Scientist: A tyrosine sits in a loop near the C-terminus of this target, a DUF4242 domain-containing protein from an Actinomycetota bacterium.

The target sequence is: MGYYMLFQHSPGAASDTPLGIHVRKADVNALCVFSSGEAAATARDAAAPDYYMEAVTPDDVVSLAAIHGVDVVALDAYQAKPTTLVRTVDVVEALTS

The starting binder, a nanobody, is: QVQLQESGGGLVQAGGSLRLSCAASGSTSNIFTMGWYRQAPGKEREQVAGITSDGTTNYADSVKGRFTISRDNDTVYLQMNSLKPEDTAVYYCAAHVIYRGRPPTLDYYWGQGTQVTVSS

Structure prediction before any mutation:
């Protein structure tokens, strides 16, 4: 089992731009992370057709969140089931349990 | 922006059926997922079923095979068959709205809830 993220190619940047989402009720910007390739593909097709999928580890997620100034991860957005919000300080434990 | 109105709750004997309805109004064109959640006294709110605008569904394991979610435009239905006392809860309709932007914006809207009580 692995995790996935979606990225837009960003020439000239230190890293490609990961898909994020603003969650209005919580007034927070979150990094989108997916618990399966199928979930990531659904989100790509729904909201980000130009993005590419890449497998990531929980440590990759933490590093990317720090690079992009994001404190929250949105797990499995754009699905029929609810999105889970995880604070980045909890990501390694939440995603490795 | 989005208003949700549930109906169809009530008291029913175990083994019976109920059909819940939820009508969405307002700015409904950006609704990505509609669904049903429930909350029993002293418990956390849990997802029961969800359906996307393209018809993809999800069900909690506890209701698979007994409950069916369906959608007709901006109205979502939950057909509940073979009801058990443990299905007793307030059932809430929910809508997940995605607004385009950079980044996209996720918003959540909830109905006021409808009581379902299943007697032994």
């Amino acid at each position: 089992m692995g995790y996935y993220m979606l990225f837009q190619h960003s020439p000239g940047a230190a890293s490609d731009t990961p898909l994020g989402i603003h969650v209005r009720k919580a007034d927070v910007n979150a990094l989108c992370v997916f618990s399966s390739g199928e979930a990531a593909a659904t989100a790509r097709d729904a909201a980000a057709p130009d993005y590419y999928m890449e497998a990531v580890t929980p440590d990759d997620v933490v590093s990317l969140a720090a690079i992009h100034g994001v404190d929250v991860v949105a797990l499995d957005a754009y699905q029929a089931k609810p999105t889970t919000l995880v604070r980045t300080v909890d990501v390694v434990e939440a995603l490795t349990s | 922006q989005v208003q949700l109105q549930e109906s169809g709750g009530g008291l029913v004997q175990a083994g019976g059926s109920l059909r819940l309805s939820c009508a969405a109004s307002g700015s409904t064109s950006n609704i990505f997922t509609m669904g049903w959640y429930r909350q029993a006294p002293g418990k956390e709110r849990e997802q029961v079923a969800g359906i996307t605008s393209d018809g993809t569904t999800n069900y909690a394991d506890s209701v698979k095979g007994r409950f069916t979610i369906s959608r007709d435009n901006d109205t979502v239905y939950l057909q509940m068959n073979s009801l058990k006392p443990e299905d007793t809860a307030v059932y809430y309709c929910a809508a997940h709205v995605i607004y385009r932007g950079r980044p996209p914006t996720l918003d959540y809207y909830w109905g006021q809830g409808t009581q379902v009580t299943v007697s032994s």

Colleague: The structures and binding effects are all model predictions, so experiments might show otherwise. Numbering runs sequentially along each chain, without an antibody scheme, and every substitution is in the binder.

Scientist: Suppose I98V and D107R are present, both in CDR3. Does the nanobody become a poorer binder?

Colleague: The starting design has no reliable placement on the target, so what I98 and D107 touch is unknown. Yes, it is predicted to be a poorer one. The variant has no reliable placement either, and the effects of the shorter side chain and the charge reversal cannot be separated.

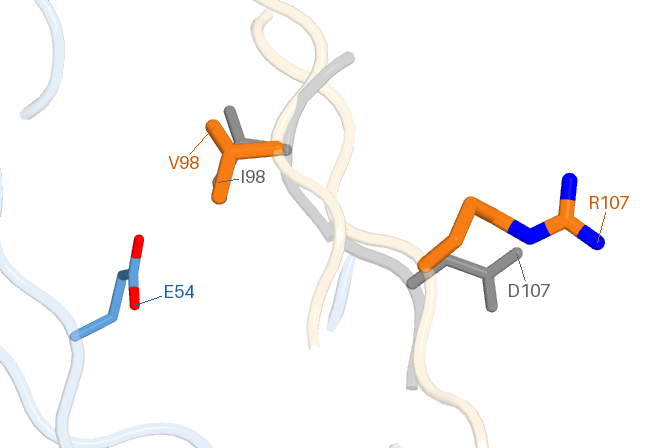
I98V and D107R with target E54, the old binder laid onto the new pose, with old side chains gray, new ones orange and target residues blue. Here and below, any dashes link polar atoms that lie close in one sampled model; the discussion ignores those that don't recur across predictions.

Scientist: How would you describe the impact of Y108L, in CDR3, on binding?

Colleague: Negative, most likely, relative to the start. Leucine gives up an aromatic ring and a hydroxyl, but neither residue has dependable contacts that would explain the prediction.

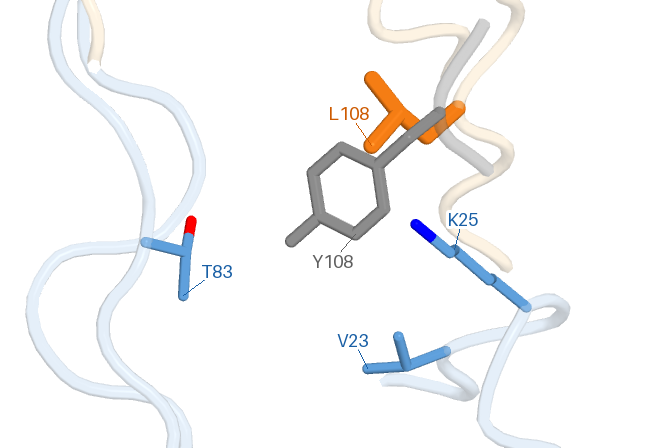
Y108L with target V23, K25 and T83.

Scientist: What do G50Y in CDR2 and T105R in CDR3 together do to affinity?

Colleague: They reduce the predicted affinity. Both add bulk, and arginine adds positive charge, but the binding geometry is too uncertain to blame either.

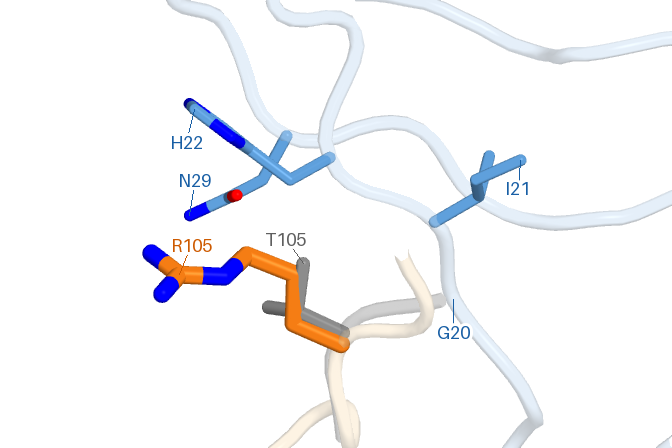
T105R with target G20, I21, H22 and N29, the old binder laid onto the new pose.

Scientist: Label the variant with G50N and T52P, both in CDR2, as gain, loss or neutral.

Colleague: A predicted loss. Removing glycine and adding proline both restrict the backbone, which might disturb CDR2, though there is no trustworthy complex to check that against.

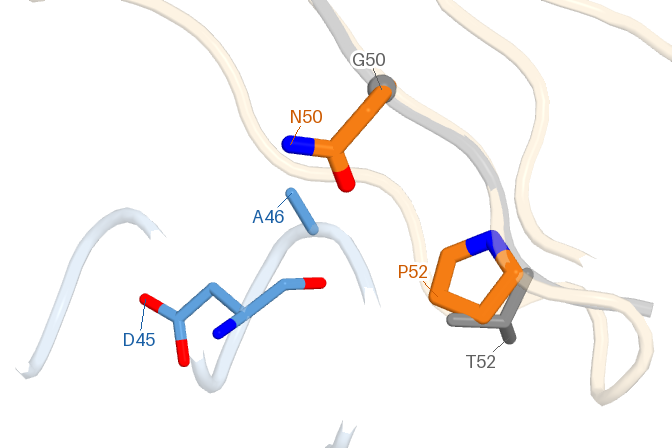
G50N and T52P with target D45 and A46, the old binder laid onto the new pose.

Scientist: Is the variant with L106W, in CDR3, predicted to bind more strongly?

Colleague: No, it is predicted to bind more weakly than the start. Where the larger aromatic side chain would rest is unresolved.

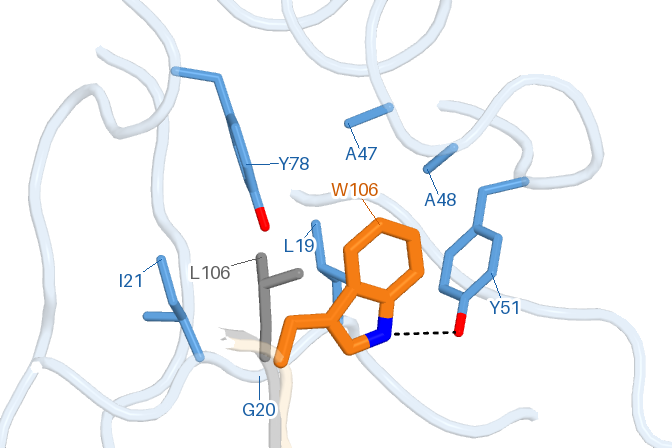
L106W with target residues including L19, I21, Y51 and Y78, the old binder laid onto the new pose.

Scientist: Does binding survive F32I in CDR1 plus P104W in CDR3 intact?

Colleague: No, it is predicted to weaken. One loop loses an aromatic ring while the other trades a rigid proline for one, and no firm contacts show which matters.

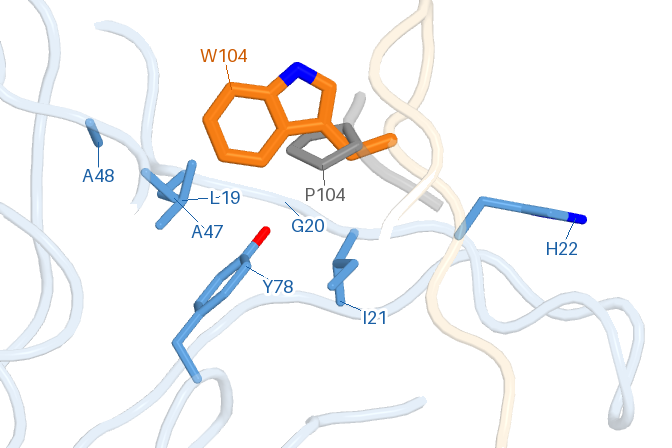
P104W with target residues including I21, H22 and Y78.

Scientist: Suppose the binder carries F32G in CDR1 and G50R in CDR2. Is it a poorer binder?

Colleague: Yes, a poorer one in the prediction. Position 32 loses its side chain and position 50 gains a long, charged one, but their surroundings on the target are uncertain.

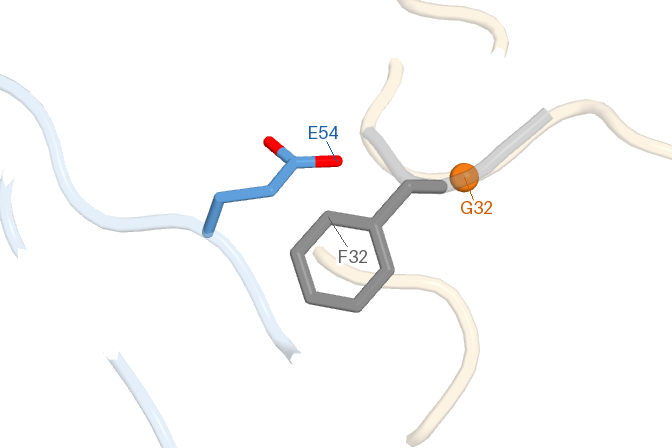
F32G with target E54, the old binder laid onto the new pose.

Scientist: How would you describe the impact of P104L, in CDR3?

Colleague: Negative, most likely. Both variants that replace this proline are predicted to lose ground, so its stiffness may help shape the loop. That is an inference without contacts to support it.

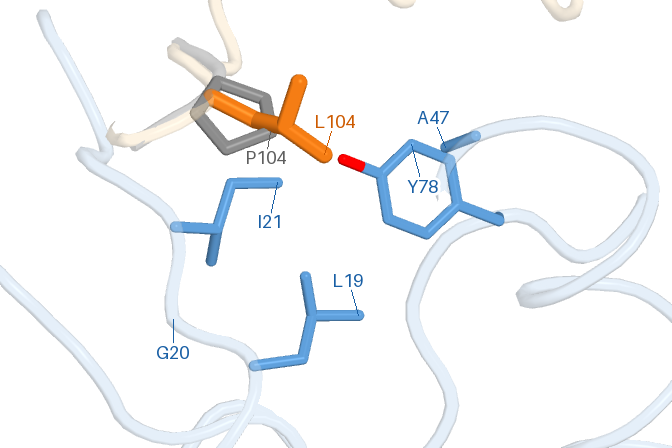
P104L with target L19, G20, I21, A47 and Y78.

Scientist: What does L106V, in CDR3, do to affinity?

Colleague: It is computed to reduce it. Neither smaller valine nor larger tryptophan is predicted to improve on leucine in the starting design, so size alone offers no simple explanation.

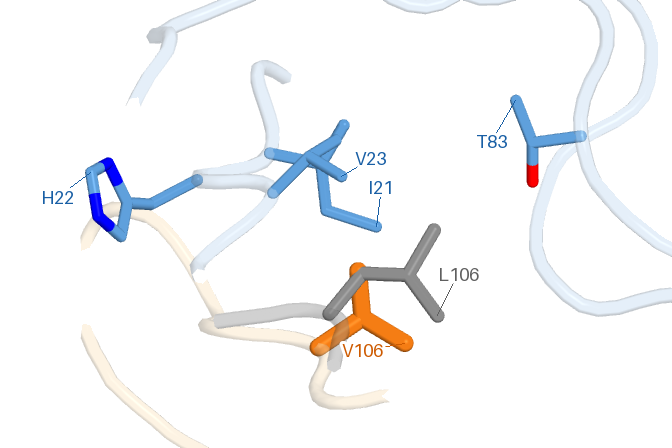
L106V with target I21, H22, V23 and T83.

Scientist: Is F32L, in CDR1, a gain, a loss or neutral?

Colleague: A modelled loss. This variant changes F32 alone and keeps it hydrophobic, which suggests that the ring is useful, although no partner for it can be assigned here.

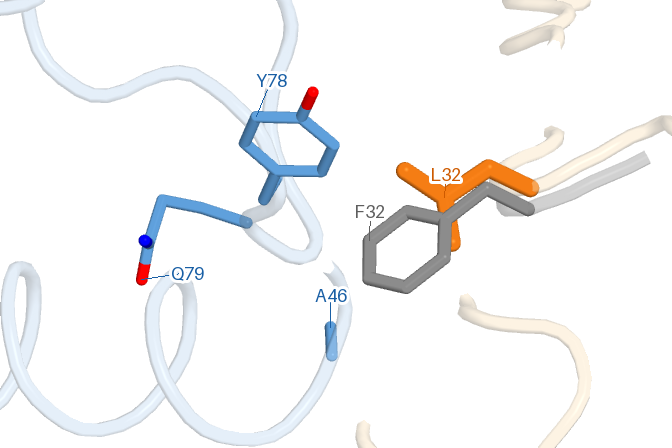
F32L with target A46, Y78 and Q79.

Scientist: Is the variant with Y99R, in CDR3, predicted to bind more strongly?

Colleague: No, it is expected to bind more weakly. A neutral aromatic residue becomes a flexible cation, but the placement is too doubtful to supply a reason.

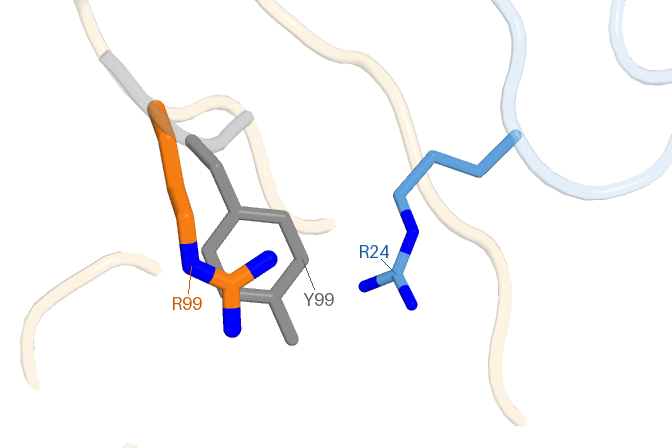
Y99R with target R24.

Scientist: Does binding survive the CDR3 pair I98R and L106I intact?

Colleague: No, it is computed to weaken. One substitution puts a charge in place of a hydrophobic group and the other moves a branch toward the backbone. Their individual effects are unknown.

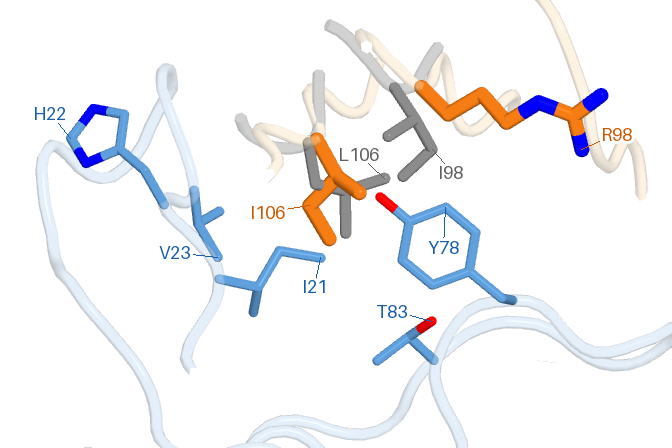
I98R and L106I with target I21, H22, V23, Y78 and T83.

Scientist: Suppose G50R is present alone in CDR2. Does that make a poorer binder?

Colleague: Yes, the model makes it a poorer one. Every variant replacing G50 is predicted to fare worse, and this one isolates the position. Perhaps there is little room for a side chain, though no settled complex confirms it.

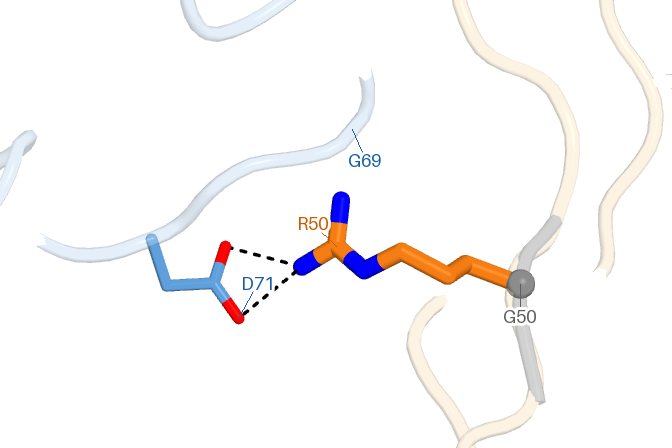
G50R with target G69 and D71, the old binder laid onto the new pose.

Scientist: How would you describe the impact of F32I in CDR1 with I51N in CDR2?

Colleague: Negative, most likely, so the start remains the best design so far. The isoleucine at 51 usually faces a nanobody's core, where asparagine would fit poorly, but the missing ring at 32 could also explain the predicted loss.

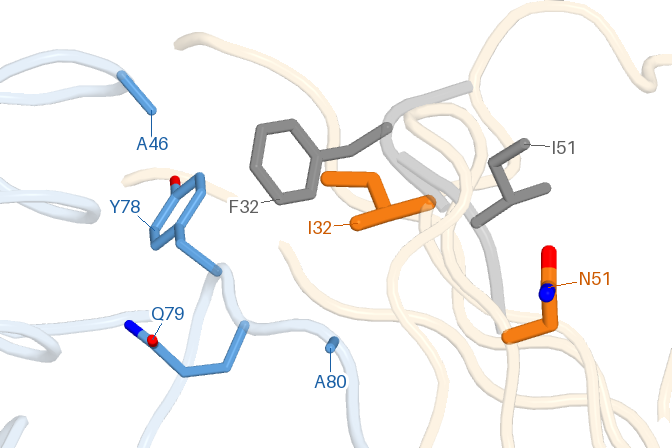
F32I and I51N with target A46, Y78, Q79 and A80.

Scientist: What does N58D, in CDR2, do to affinity?

Colleague: N58 has no assignable contacts in the start. The substitution raises predicted affinity, and this variant becomes the best design so far. The binder now has a well-defined position, with D58 against the target's loop residues A80 and K81.

Aspartate is about the size of asparagine but negatively charged, so attraction to K81 is a plausible reason. The modelled contact is only packing, however, with no salt bridge.

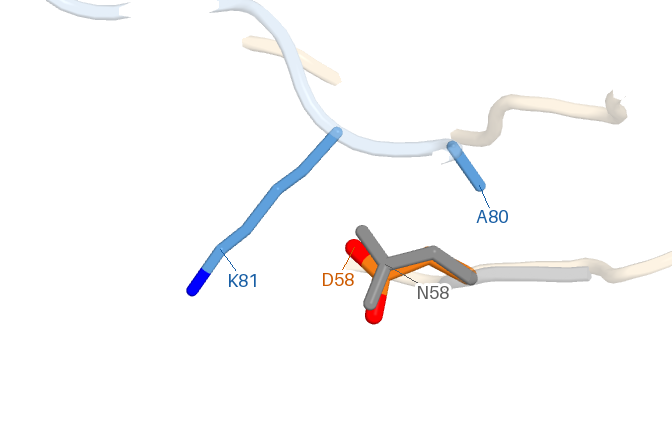
N58D with target A80 and K81.

Scientist: With N58D kept, label I98Y in CDR3 as gain, loss or neutral.

Colleague: In the best design so far, I98 rests against target Y78, the loop tyrosine. The substitution is a large predicted gain and is carried forward. Y98 still touches Y78, also reaches target I21 and A77, and hydrogen-bonds to the backbone of Y78.

The ring probably helps by spanning the target's strand and loop, while tyrosine also offers a polar group that isoleucine lacks. Valine and arginine offer no such ring, though each came with another substitution. The gain comes despite lost packing elsewhere: binder P104 with target I21, binder L106 with target V23, and binder Y108 with target K25.

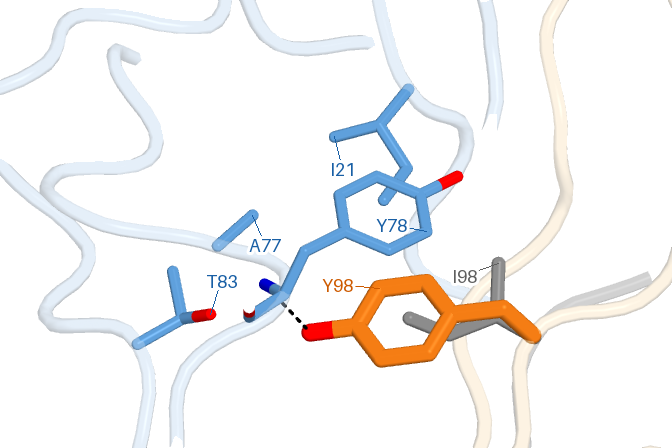
I98Y with target I21, A77, Y78 and T83.

Scientist: On top of N58D and I98Y, is the variant with H96E and L106W in CDR3 predicted to bind more strongly?

Colleague: Beforehand, H96 lies against target P82, while L106 touches target I21 and makes backbone-to-backbone hydrogen bonds with target H22 and R24. Yes, the variant is predicted to bind more strongly, and both substitutions are kept.

E96 trades the P82 contact for hydrogen bonds to the backbone and side chain of target T83. W106 retains the backbone bonds and covers target I21, V23, T83 and L85. Elsewhere, binder Y98 gains a hydrogen bond to T83, and target H22 gains packing from binder P103 and a hydrogen bond from binder T105. Binder F32 loses contact with target Q79.

Glutamate plausibly suits the hydrogen-bond donors of T83, and tryptophan the largely hydrophobic patch, but neither can take the credit alone. L106W by itself is a predicted loss in the starting design, so any benefit from it probably depends on the other substitutions.

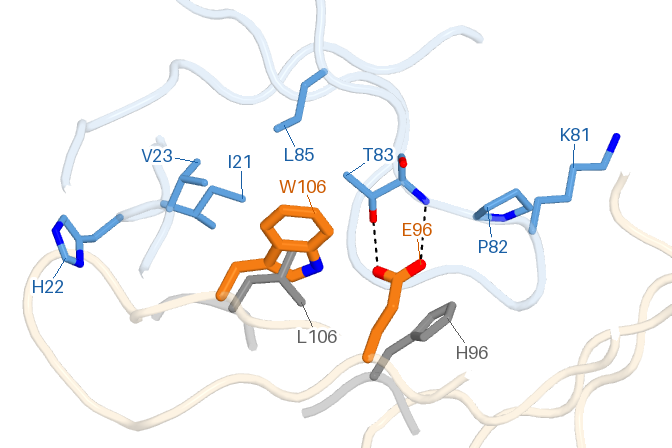
H96E and L106W with target I21, H22, V23, K81, P82, T83 and L85.

Scientist: Which design is best overall?

Colleague: The one carrying N58D, H96E, I98Y and L106W. It is predicted to bind far better than the start, with a confidently modelled interface.

Its sequence is: QVQLQESGGGLVQAGGSLRLSCAASGSTSNIFTMGWYRQAPGKEREQVAGITSDGTTDYADSVKGRFTISRDNDTVYLQMNSLKPEDTAVYYCAAEVYYRGRPPTWDYYWGQGTQVTVSS

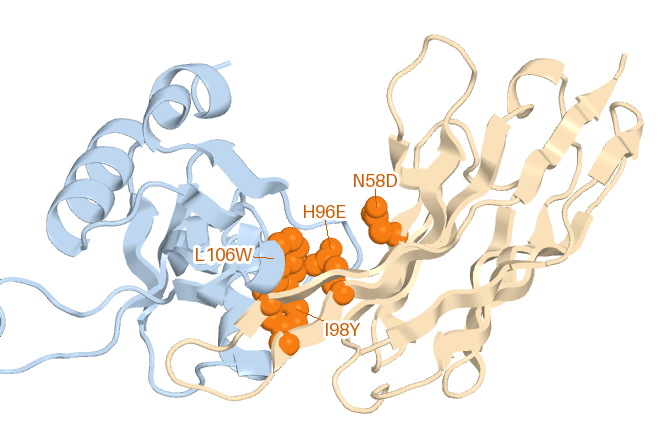
The whole final complex, with the target pale blue, the binder pale orange and side chains that differ from the start as orange spheres.

Scientist: What does this target want from a binder?

Colleague: The predictions favor gripping two target stretches together, I21 to K25 and A77 to L85. Aromatic CDR3 residues bridge them: tyrosine at 98, the best-supported single substitution, and tryptophan at 106, in a design that also has glutamate at 96 to accept hydrogen bonds from target T83.

Along the first stretch, the backbones of binder P104 and W106 pair with the target's backbone, and binder P103 and T105 engage target H22. At target K25, the acidic binder residue D107 forms a salt bridge, while binder Y108 adds packing and a backbone hydrogen bond.

Along the second, the predictions favor aspartate at binder position 58, beside target K81. Binder F32 lies against target Y78 and the helix residue A46, and binder T33 and T52 meet target Q79 and A80. The binder's framework takes part too, with Y37 and Q47 against target P82.

The predictions argue against leucine at binder positions 32, 104 or 108, arginine at 50 or 99, and valine at 106. Those losses all arise in designs with no reliable placement, so they are cautions with uncertain causes. What the predictions favor is keeping the original F32, G50, Y99, P104 and Y108, with aromatics at 98 and 106 and acidic side chains at 58 and 96.